# Mutating a minibinder against Komagataella NADH-ubiquinone oxidoreductase

The target was NADH-ubiquinone oxidoreductase from Komagataella.

Target sequence: MSSKFVFPKVVKELRFFLSQTGEASVPLRSFLTKTYPAIKKANPTLPILIREAYGIPPSVTARLEKGHEVKTNLEGFSADQIAKTLQSIA

Starting binder sequence: SEEEIAEILNDKILPYFLKLYREKGYSKKKVLKGFRKALKKYVPSYDDERIEDAGNLLNIMMQ

Predicted structure:
Amino acid sequence: MSSKFVFPKVVKELRFFLSQTGEASVPLRSFLTKTYPAIKKANPTLPILIREAYGIPPSVTARLEKGHEVKTNLEGFSADQIAKTLQSIA
Amino acid sequence: SEEEIAEILNDKILPYFLKLYREKGYSKKKVLKGFRKALKKYVPSYDDERIEDAGNLLNIMMQ
């Protein structure tokens, strides 16, 4: 059983921003297709939101305690780099 | 509870509609419509925003 994406309780929400058709979001869409079920099963109470807009560059925002947010631009990231970005939040 | 909702979505609703698309050959549009209807029926605590988020996820997975 992999616990690669178990987030600390200080992480209150993850928001992914992406385009359903844009080339820049292809790695993020592929990553989520492969990995989202495992992430959700490892963190069942963590809201994981997927916000889509035409042409939006891919990003992930982690909402932490006291309303603090950390946004990481994922444009140009491979699926492996996206995974490492999430692991750095974990 | 959020835990119960997550289990129903991940273990029952999502796999069922993915199977319709991937294995039974239903169109993406028909699957998404049925999925949203199922969420309204079986997860009545979801507002329109949560239904839209779940639909975005299913749409990504059906690529």

All structures and effects on binding described here were computed, and none has been tested by experiment.

1. E7I+N56A gave a predicted loss against the starting design, which remained the parent. Binder N56, on helix 3, had rested against target I50 and hydrogen-bonded to its backbone, while its own backbone bonded to target Q20. Binder E7, on helix 1, had no steady partner. The variant could not be placed reliably on the target. Removing the asparagine amide was a possible cause, but the two mutations were not separated.

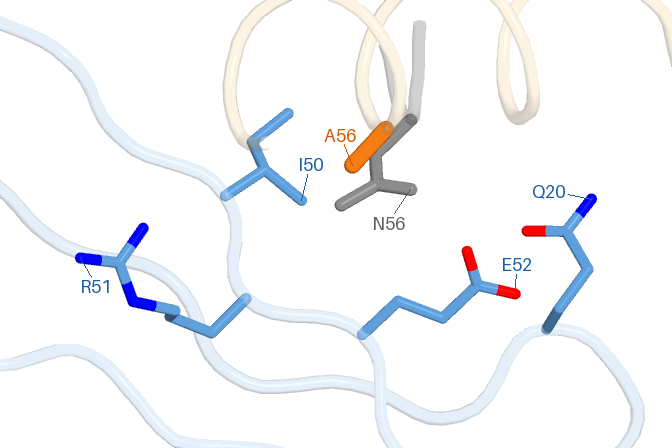
Binder N56A near target Q20, I50, R51 and E52, with the old side chain in gray, the new one in orange and target residues in blue. Only one of the repeated predictions is pictured each time, with dashes for its possible hydrogen bonds; a bond that most other predictions lack is treated as absent in the text.

2. With D11Y+D53M, the modelled interface deteriorated. Both binder aspartates had formed salt bridges, D11 on helix 1 with target K41 and D53 on helix 3 with target R51, and D53 had also touched target L49. No dependable binding mode emerged. Giving up two charge pairs at once may have cost more than the larger, neutral side chains could repay.

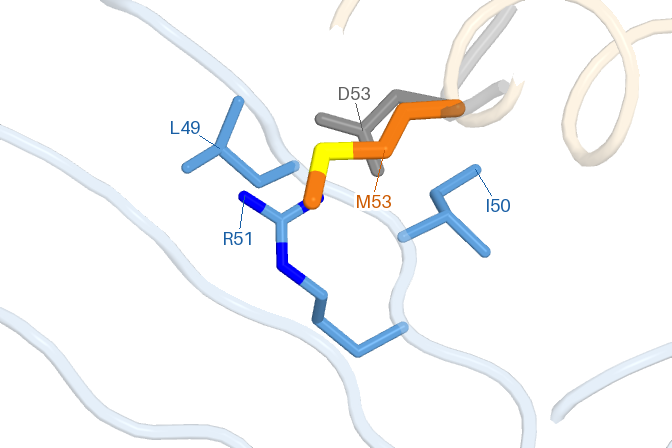
Binder D53M, overlaid on the parent's pose, beside target L49, I50 and R51.

3. E2F+M61Q was predicted to diminish binding. Binder E2 had only grazed target P44, whereas M61 on helix 3 had lain against T33 and P37 of a target helix. Glutamine has a similar reach to methionine but a polar tip, probably a poorer match for a proline ring. The variant's position was uncertain, and an effect of the phenylalanine could not be excluded.

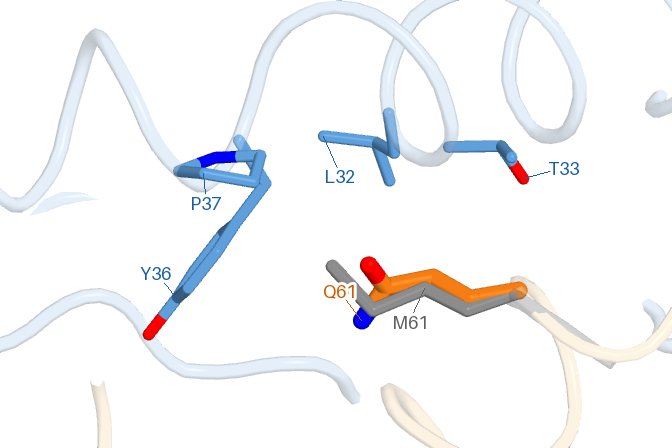
Binder M61Q, superimposed on the parent's pose, with target L32, T33, Y36 and P37.

4. N10L+I60L produced a predicted gain and became the parent. Binder N10 on helix 1 had merely brushed target Y36, K40 and K41, but leucine settled against all three and P37. The aromatic ring, proline and lysine methylenes plausibly offered it a nonpolar seat. At binder position 60, leucine kept target R29 and exchanged L18 for L32, T33 and I50. Either mutation could have contributed.

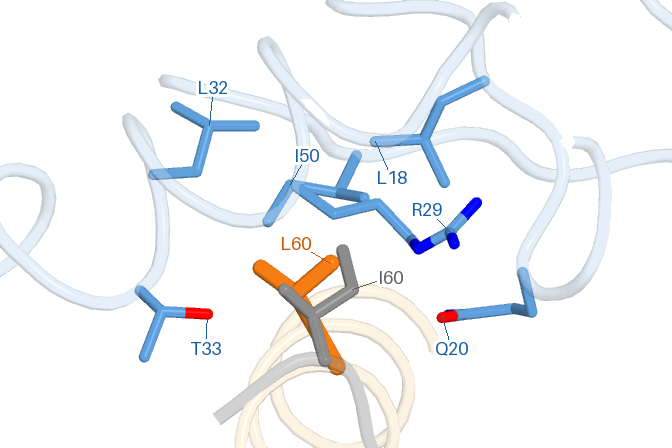
Binder I60L among target L18, R29, L32, T33 and I50.

5. A large predicted loss followed from D11K+L60Y. The first mutation put a positive charge where the binder had paired with target K41. The second put a bulky phenol where leucine had fitted among target R29, L32, T33 and I50. Repulsion and crowding were both reasonable suspects, although there was no trustworthy complex in which to examine them.

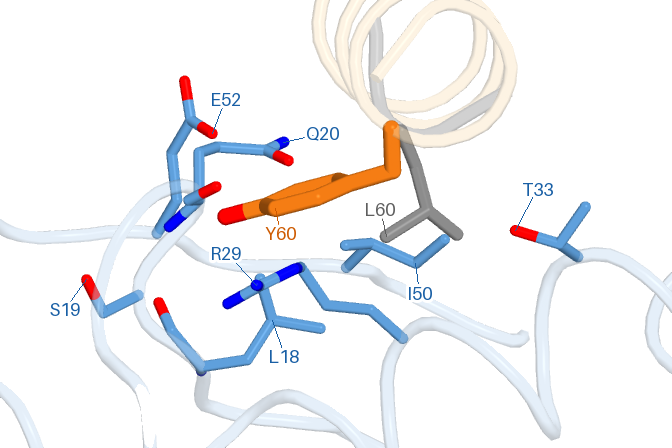
Binder L60Y, laid onto the parent's pose, near target L18, R29, T33, I50 and E52.

6. The modelled interface deteriorated sharply with L10E+D53Y. Binder L10 had covered target Y36, P37, K40 and K41, and D53 had touched target L49, bonded to the I50 backbone and paired with R51. The variant found no convincing orientation. It probably suffered from a charge placed on a nonpolar contact, a rigid ring replacing a well-connected carboxylate, or both.

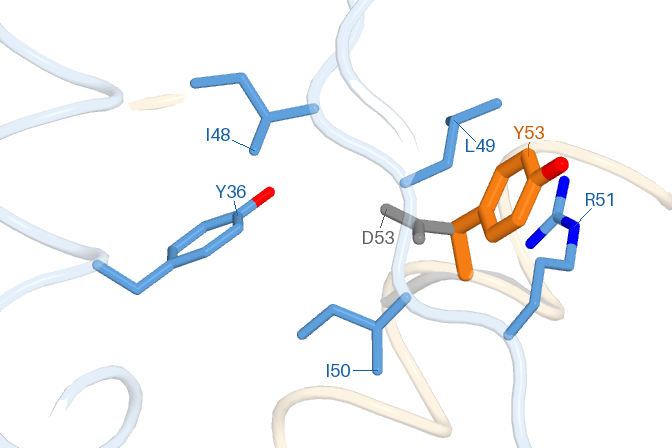
Binder D53Y, overlaid on the parent's pose, with target Y36, I48, L49, I50 and R51.

7. D11E+N56V was predicted to weaken binding. Glutamate preserved the charge that binder D11 had presented to target K41, though on a longer arm. Valine could not reproduce the side-chain hydrogen bond from binder N56 to the target I50 backbone, and its beta-branching is generally unfavorable in a helix. It looked the more disruptive change, but the placement was too uncertain to confirm this.

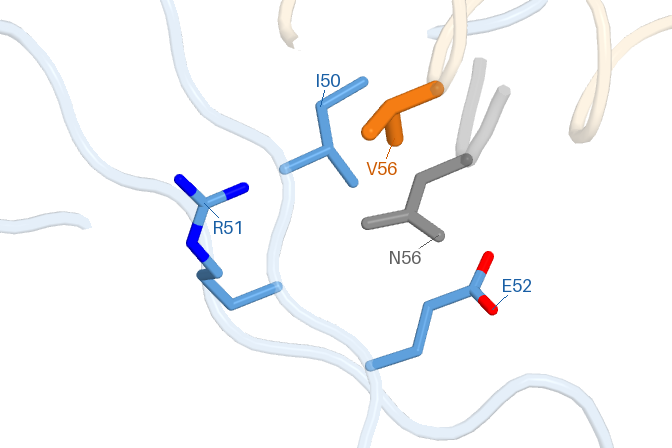
Binder N56V beside target I50, R51 and E52.

8. L57D+Q63L brought a large predicted loss and left the binding mode unresolved. Binder L57 on helix 3 had sat against target Y36 and I50, while the terminal Q63 had no persistent contact in this parent. Aspartate was the likelier cause, since burying a carboxylate against aromatic and aliphatic side chains strips away its water with little compensation.

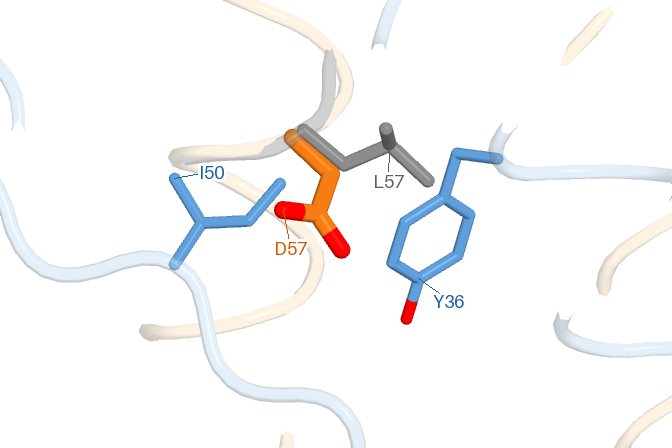
Binder L57D, superimposed on the parent's pose, next to target Y36 and I50.

9. L57V+L60I left predicted binding essentially unchanged, so the parent was retained. Binder V57 still reached target Y36 and I50, while I60 lay against target L18 and R29, giving up leucine's contacts with L32, T33 and I50. Both sites appeared to tolerate a modest aliphatic exchange, although opposing effects might have cancelled.

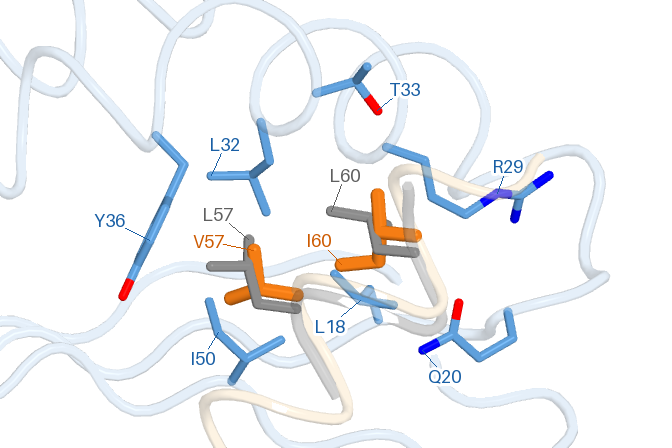
Binder L57V+L60I with target L18, R29, L32, T33, Y36 and I50.

10. For D11S+L60W, the result was a predicted loss. Binder W60 contacted target L18, R29, I50 and E52 and hydrogen-bonded to E52, while S11 touched target K40 and P44 in place of the K41 salt bridge. The binder shifted: its E4 and E7 reached target T45 and E7 paired with target K40, but its E2, E3 and L10 left target T45, P44 and P37, respectively. The new contacts apparently did not make up for those surrendered.

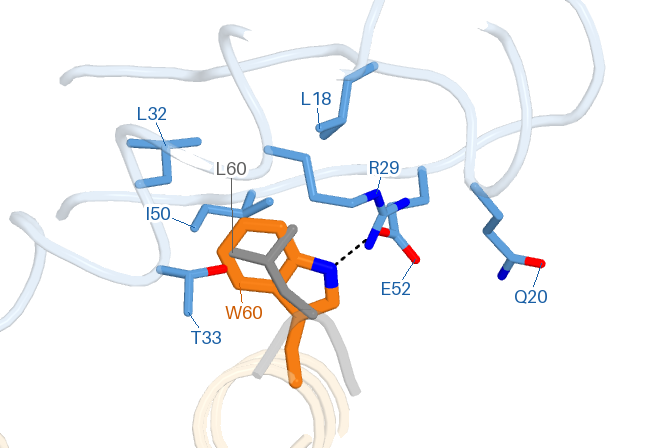
Binder W60 replacing L60, among target L18, R29, I50 and E52.

11. L10K+L60Q was predicted to diminish binding greatly. Both binder leucines had made nonpolar contacts, one around target Y36 and P37 and the other around target L32 and I50. Polar replacements presumably suited these surfaces poorly, and the new lysine may also have been repelled by target K40 and K41. No reliable arrangement of the two chains was obtained.

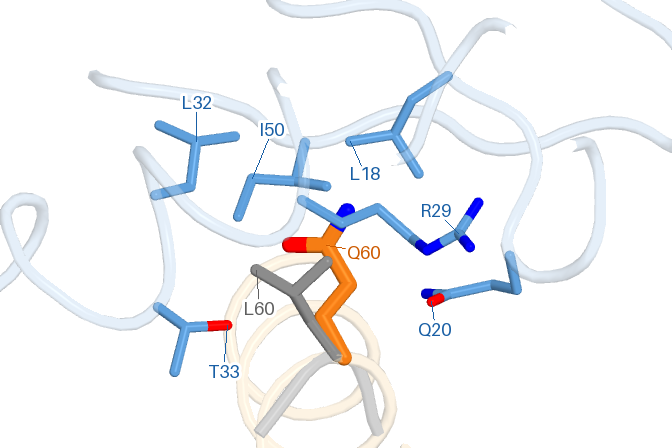
Binder L60Q, laid onto the parent's pose, near target L18, R29, L32, T33 and I50.

12. The modelled interface improved with E3A+L60I, and this variant became the parent. Binder A3 kept the contact that glutamate had made with target P44, and the restored I60 met target L18, R29 and I50. Alanine may have helped by favoring the helix and removing a charge beside proline. L60I had brought no gain alongside L57V, which pointed tentatively toward E3A without isolating it.

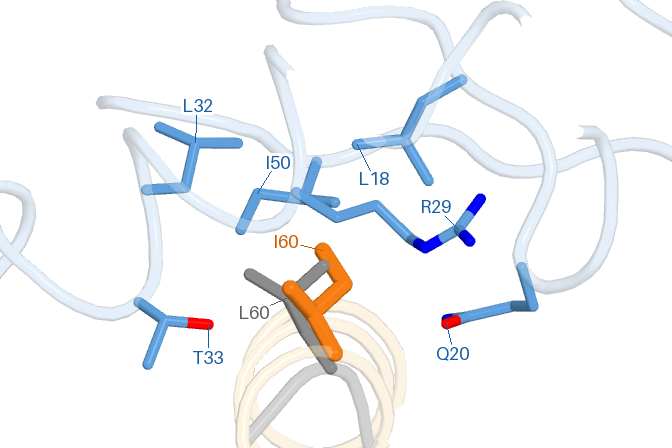
Binder L60I with target L18, R29, L32, T33 and I50.

13. A3E+L10Q led to a predicted loss. Binder position 3 still touched target P44, but Q10 retained only target Y36, letting go of P37, K40 and K41. Elsewhere, binder I60 lost target I50, and binder Q63 gained a hydrogen bond to the target Q20 backbone. The shrunken contact suggested that leucine served position 10 better than an amide, though the returning glutamate may have shared the blame.

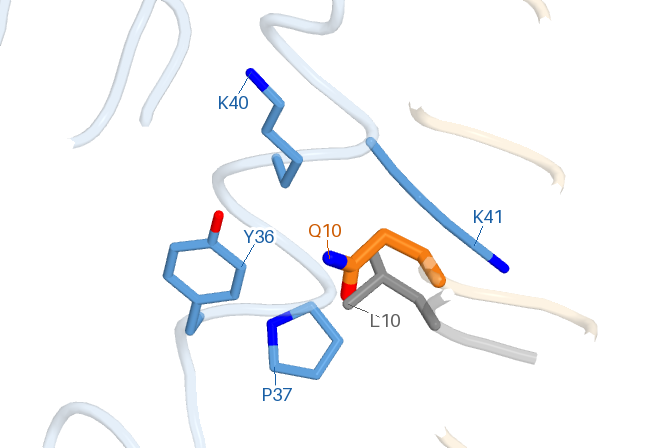
Binder L10Q beside target Y36, P37, K40 and K41.

14. On this parent, E7I+N56A made no appreciable difference to predicted binding and was not carried forward. Neither residue at binder position 7 engaged the target steadily. Binder A56 lost the hydrogen bond to the target I50 backbone but still touched I50 and kept its own backbone bond to target Q20. The amide thus seemed dispensable here, and the contacts did not explain why the same pair had fared worse in variant 1.

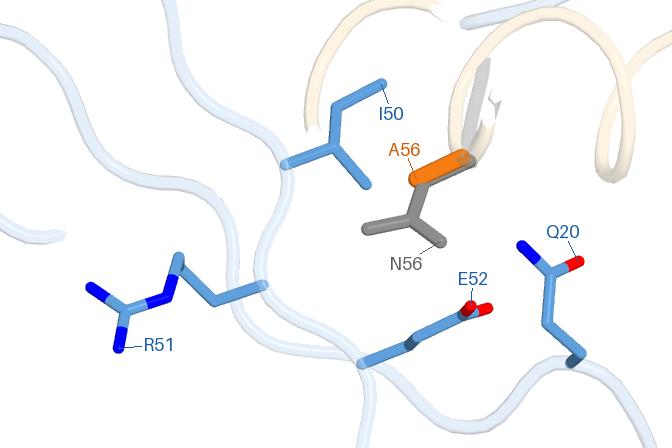
Binder N56A with target Q20, I50, R51 and E52.

15. E4A+D53M was predicted to boost binding greatly and became the parent. Binder M53 gave up the salt bridge to target R51 and lay along L49, I50 and R51 of the target strand, a plausible fit for a flexible, nonpolar side chain. Binder A4 touched target T45, where E4 had lacked a steady partner. Binder E7 also reached T45 and gained a salt bridge and a backbone hydrogen bond to target K40. Meanwhile, binder A6 left K40, and binder L10 left target Y36 and P37. D53M had accompanied a loss in variant 2, so any benefit from it seemed to depend on the surrounding sequence or to have been masked by D11Y.

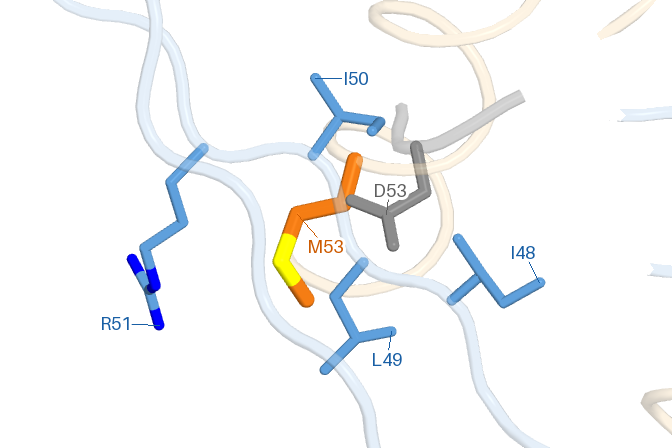
Binder D53M alongside target I48, L49, I50 and R51.

16. D11Y+N56A caused a large predicted loss, with no well-defined complex. In the new parent, binder D11 had leaned on target K40 instead of pairing with K41, so a broken salt bridge at that position could not be the explanation. Tyrosine may have been too bulky there, and binder A56 could no longer offer a side-chain hydrogen bond to the target I50 backbone.

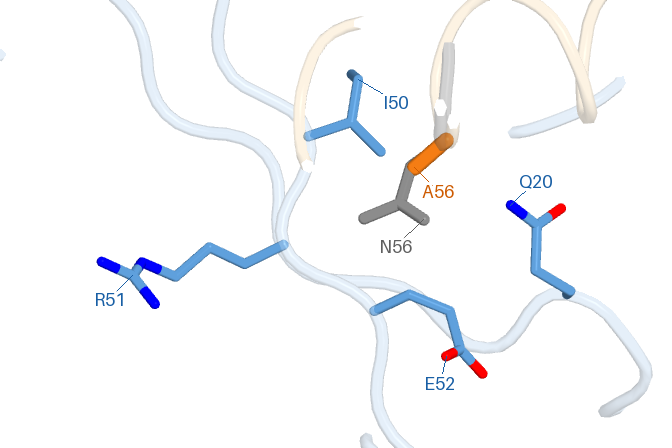
Binder N56A, overlaid on the parent's pose, near target Q20, I50, R51 and E52.

17. When E7I+N56A was applied to this parent, the modelled interface deteriorated severely. Binder E7 had been bonded to target K40 and in contact with T45 and P47, and isoleucine kept none of this. The binder moved, its A4 and I8 leaving target T45 and its D11 leaving K40. Binder A56 retained the same contacts as in variant 14, so the contrast most plausibly reflected the role that E7 had since acquired.

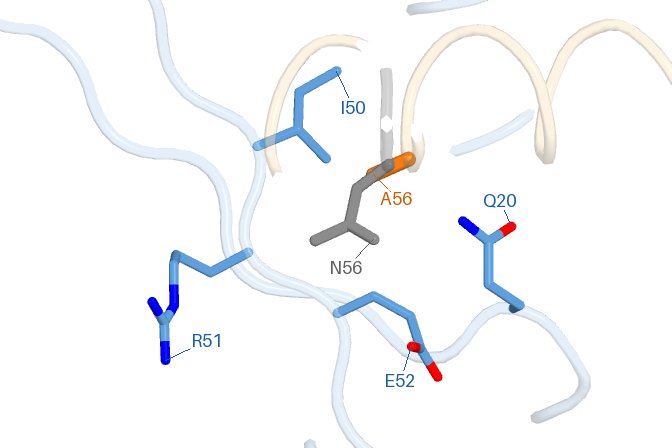
Binder N56A next to target Q20, I50, R51 and E52.

18. E7I+D11Y gave a large predicted loss, and the parent stood. Both original binder residues had contacted target K40, and their replacement removed two negative charges near that lysine. The variant could not be positioned with any certainty. Because binder N56 was intact, changes on helix 1 were enough to produce this result, although their individual shares remained unknown.

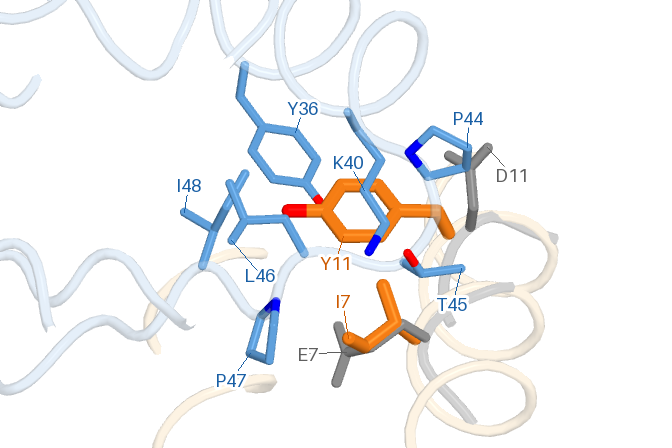
Binder E7I+D11Y, superimposed on the parent's pose, with target Y36, K40, P44, T45 and P47.

The best design was variant 15, which differed from the start by E3A+E4A+N10L+D53M. It showed a large predicted gain over the starting design, and its interface was modelled with confidence.

Final binder sequence: SEAAIAEILLDKILPYFLKLYREKGYSKKKVLKGFRKALKKYVPSYDDERIEMAGNLLNIMMQ

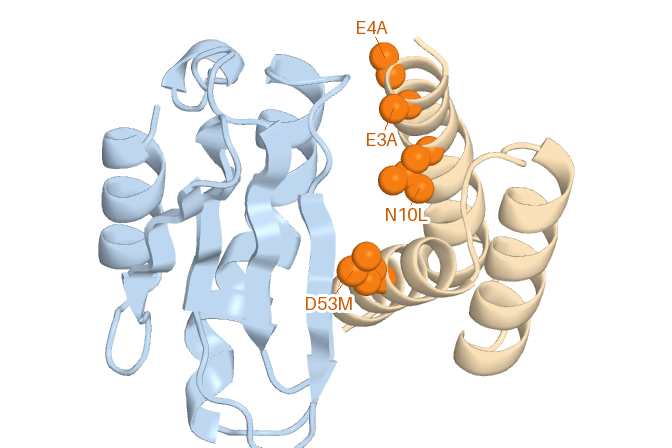
The whole final complex, with the target in pale blue, the binder in pale orange and the side chains that differ from the start as orange spheres.

On binder helix 3, the predictions favored a nonpolar face of medium-sized side chains. Methionine at 53 lay along target L49 to R51, leucine or valine at 57 met target Y36 and I50, isoleucine or leucine at 60 sat by target R29, and methionine at 61 covered target Y36 and P37. Polar binder residues bordered this face, with E49 pairing with target R51, N56 bonding to the target I50 backbone and N59 bonding to target Q20. Of these three, only N56 was mutated, and no variant lacking it improved.

On helix 1, the predictions favored alanines at 3 and 4, glutamate at 7 facing target K40, and aspartate at 11, with binder A4, E7 and I8 gathered around target T45. Leucine was the preferred residue at binder position 10, although it was no longer among the main contacts in the final model.

The changes to avoid, as far as paired mutations could show, were polar or charged replacements at binder positions 10, 57, 60 and 61, aromatic rings at 11, 53 and 60, and removal of E7 once it had engaged the target. Every replacement of binder D11 also accompanied a predicted loss. These preferences depended on the parent, since the same pair of mutations was predicted to be harmless in one design and very costly in the next.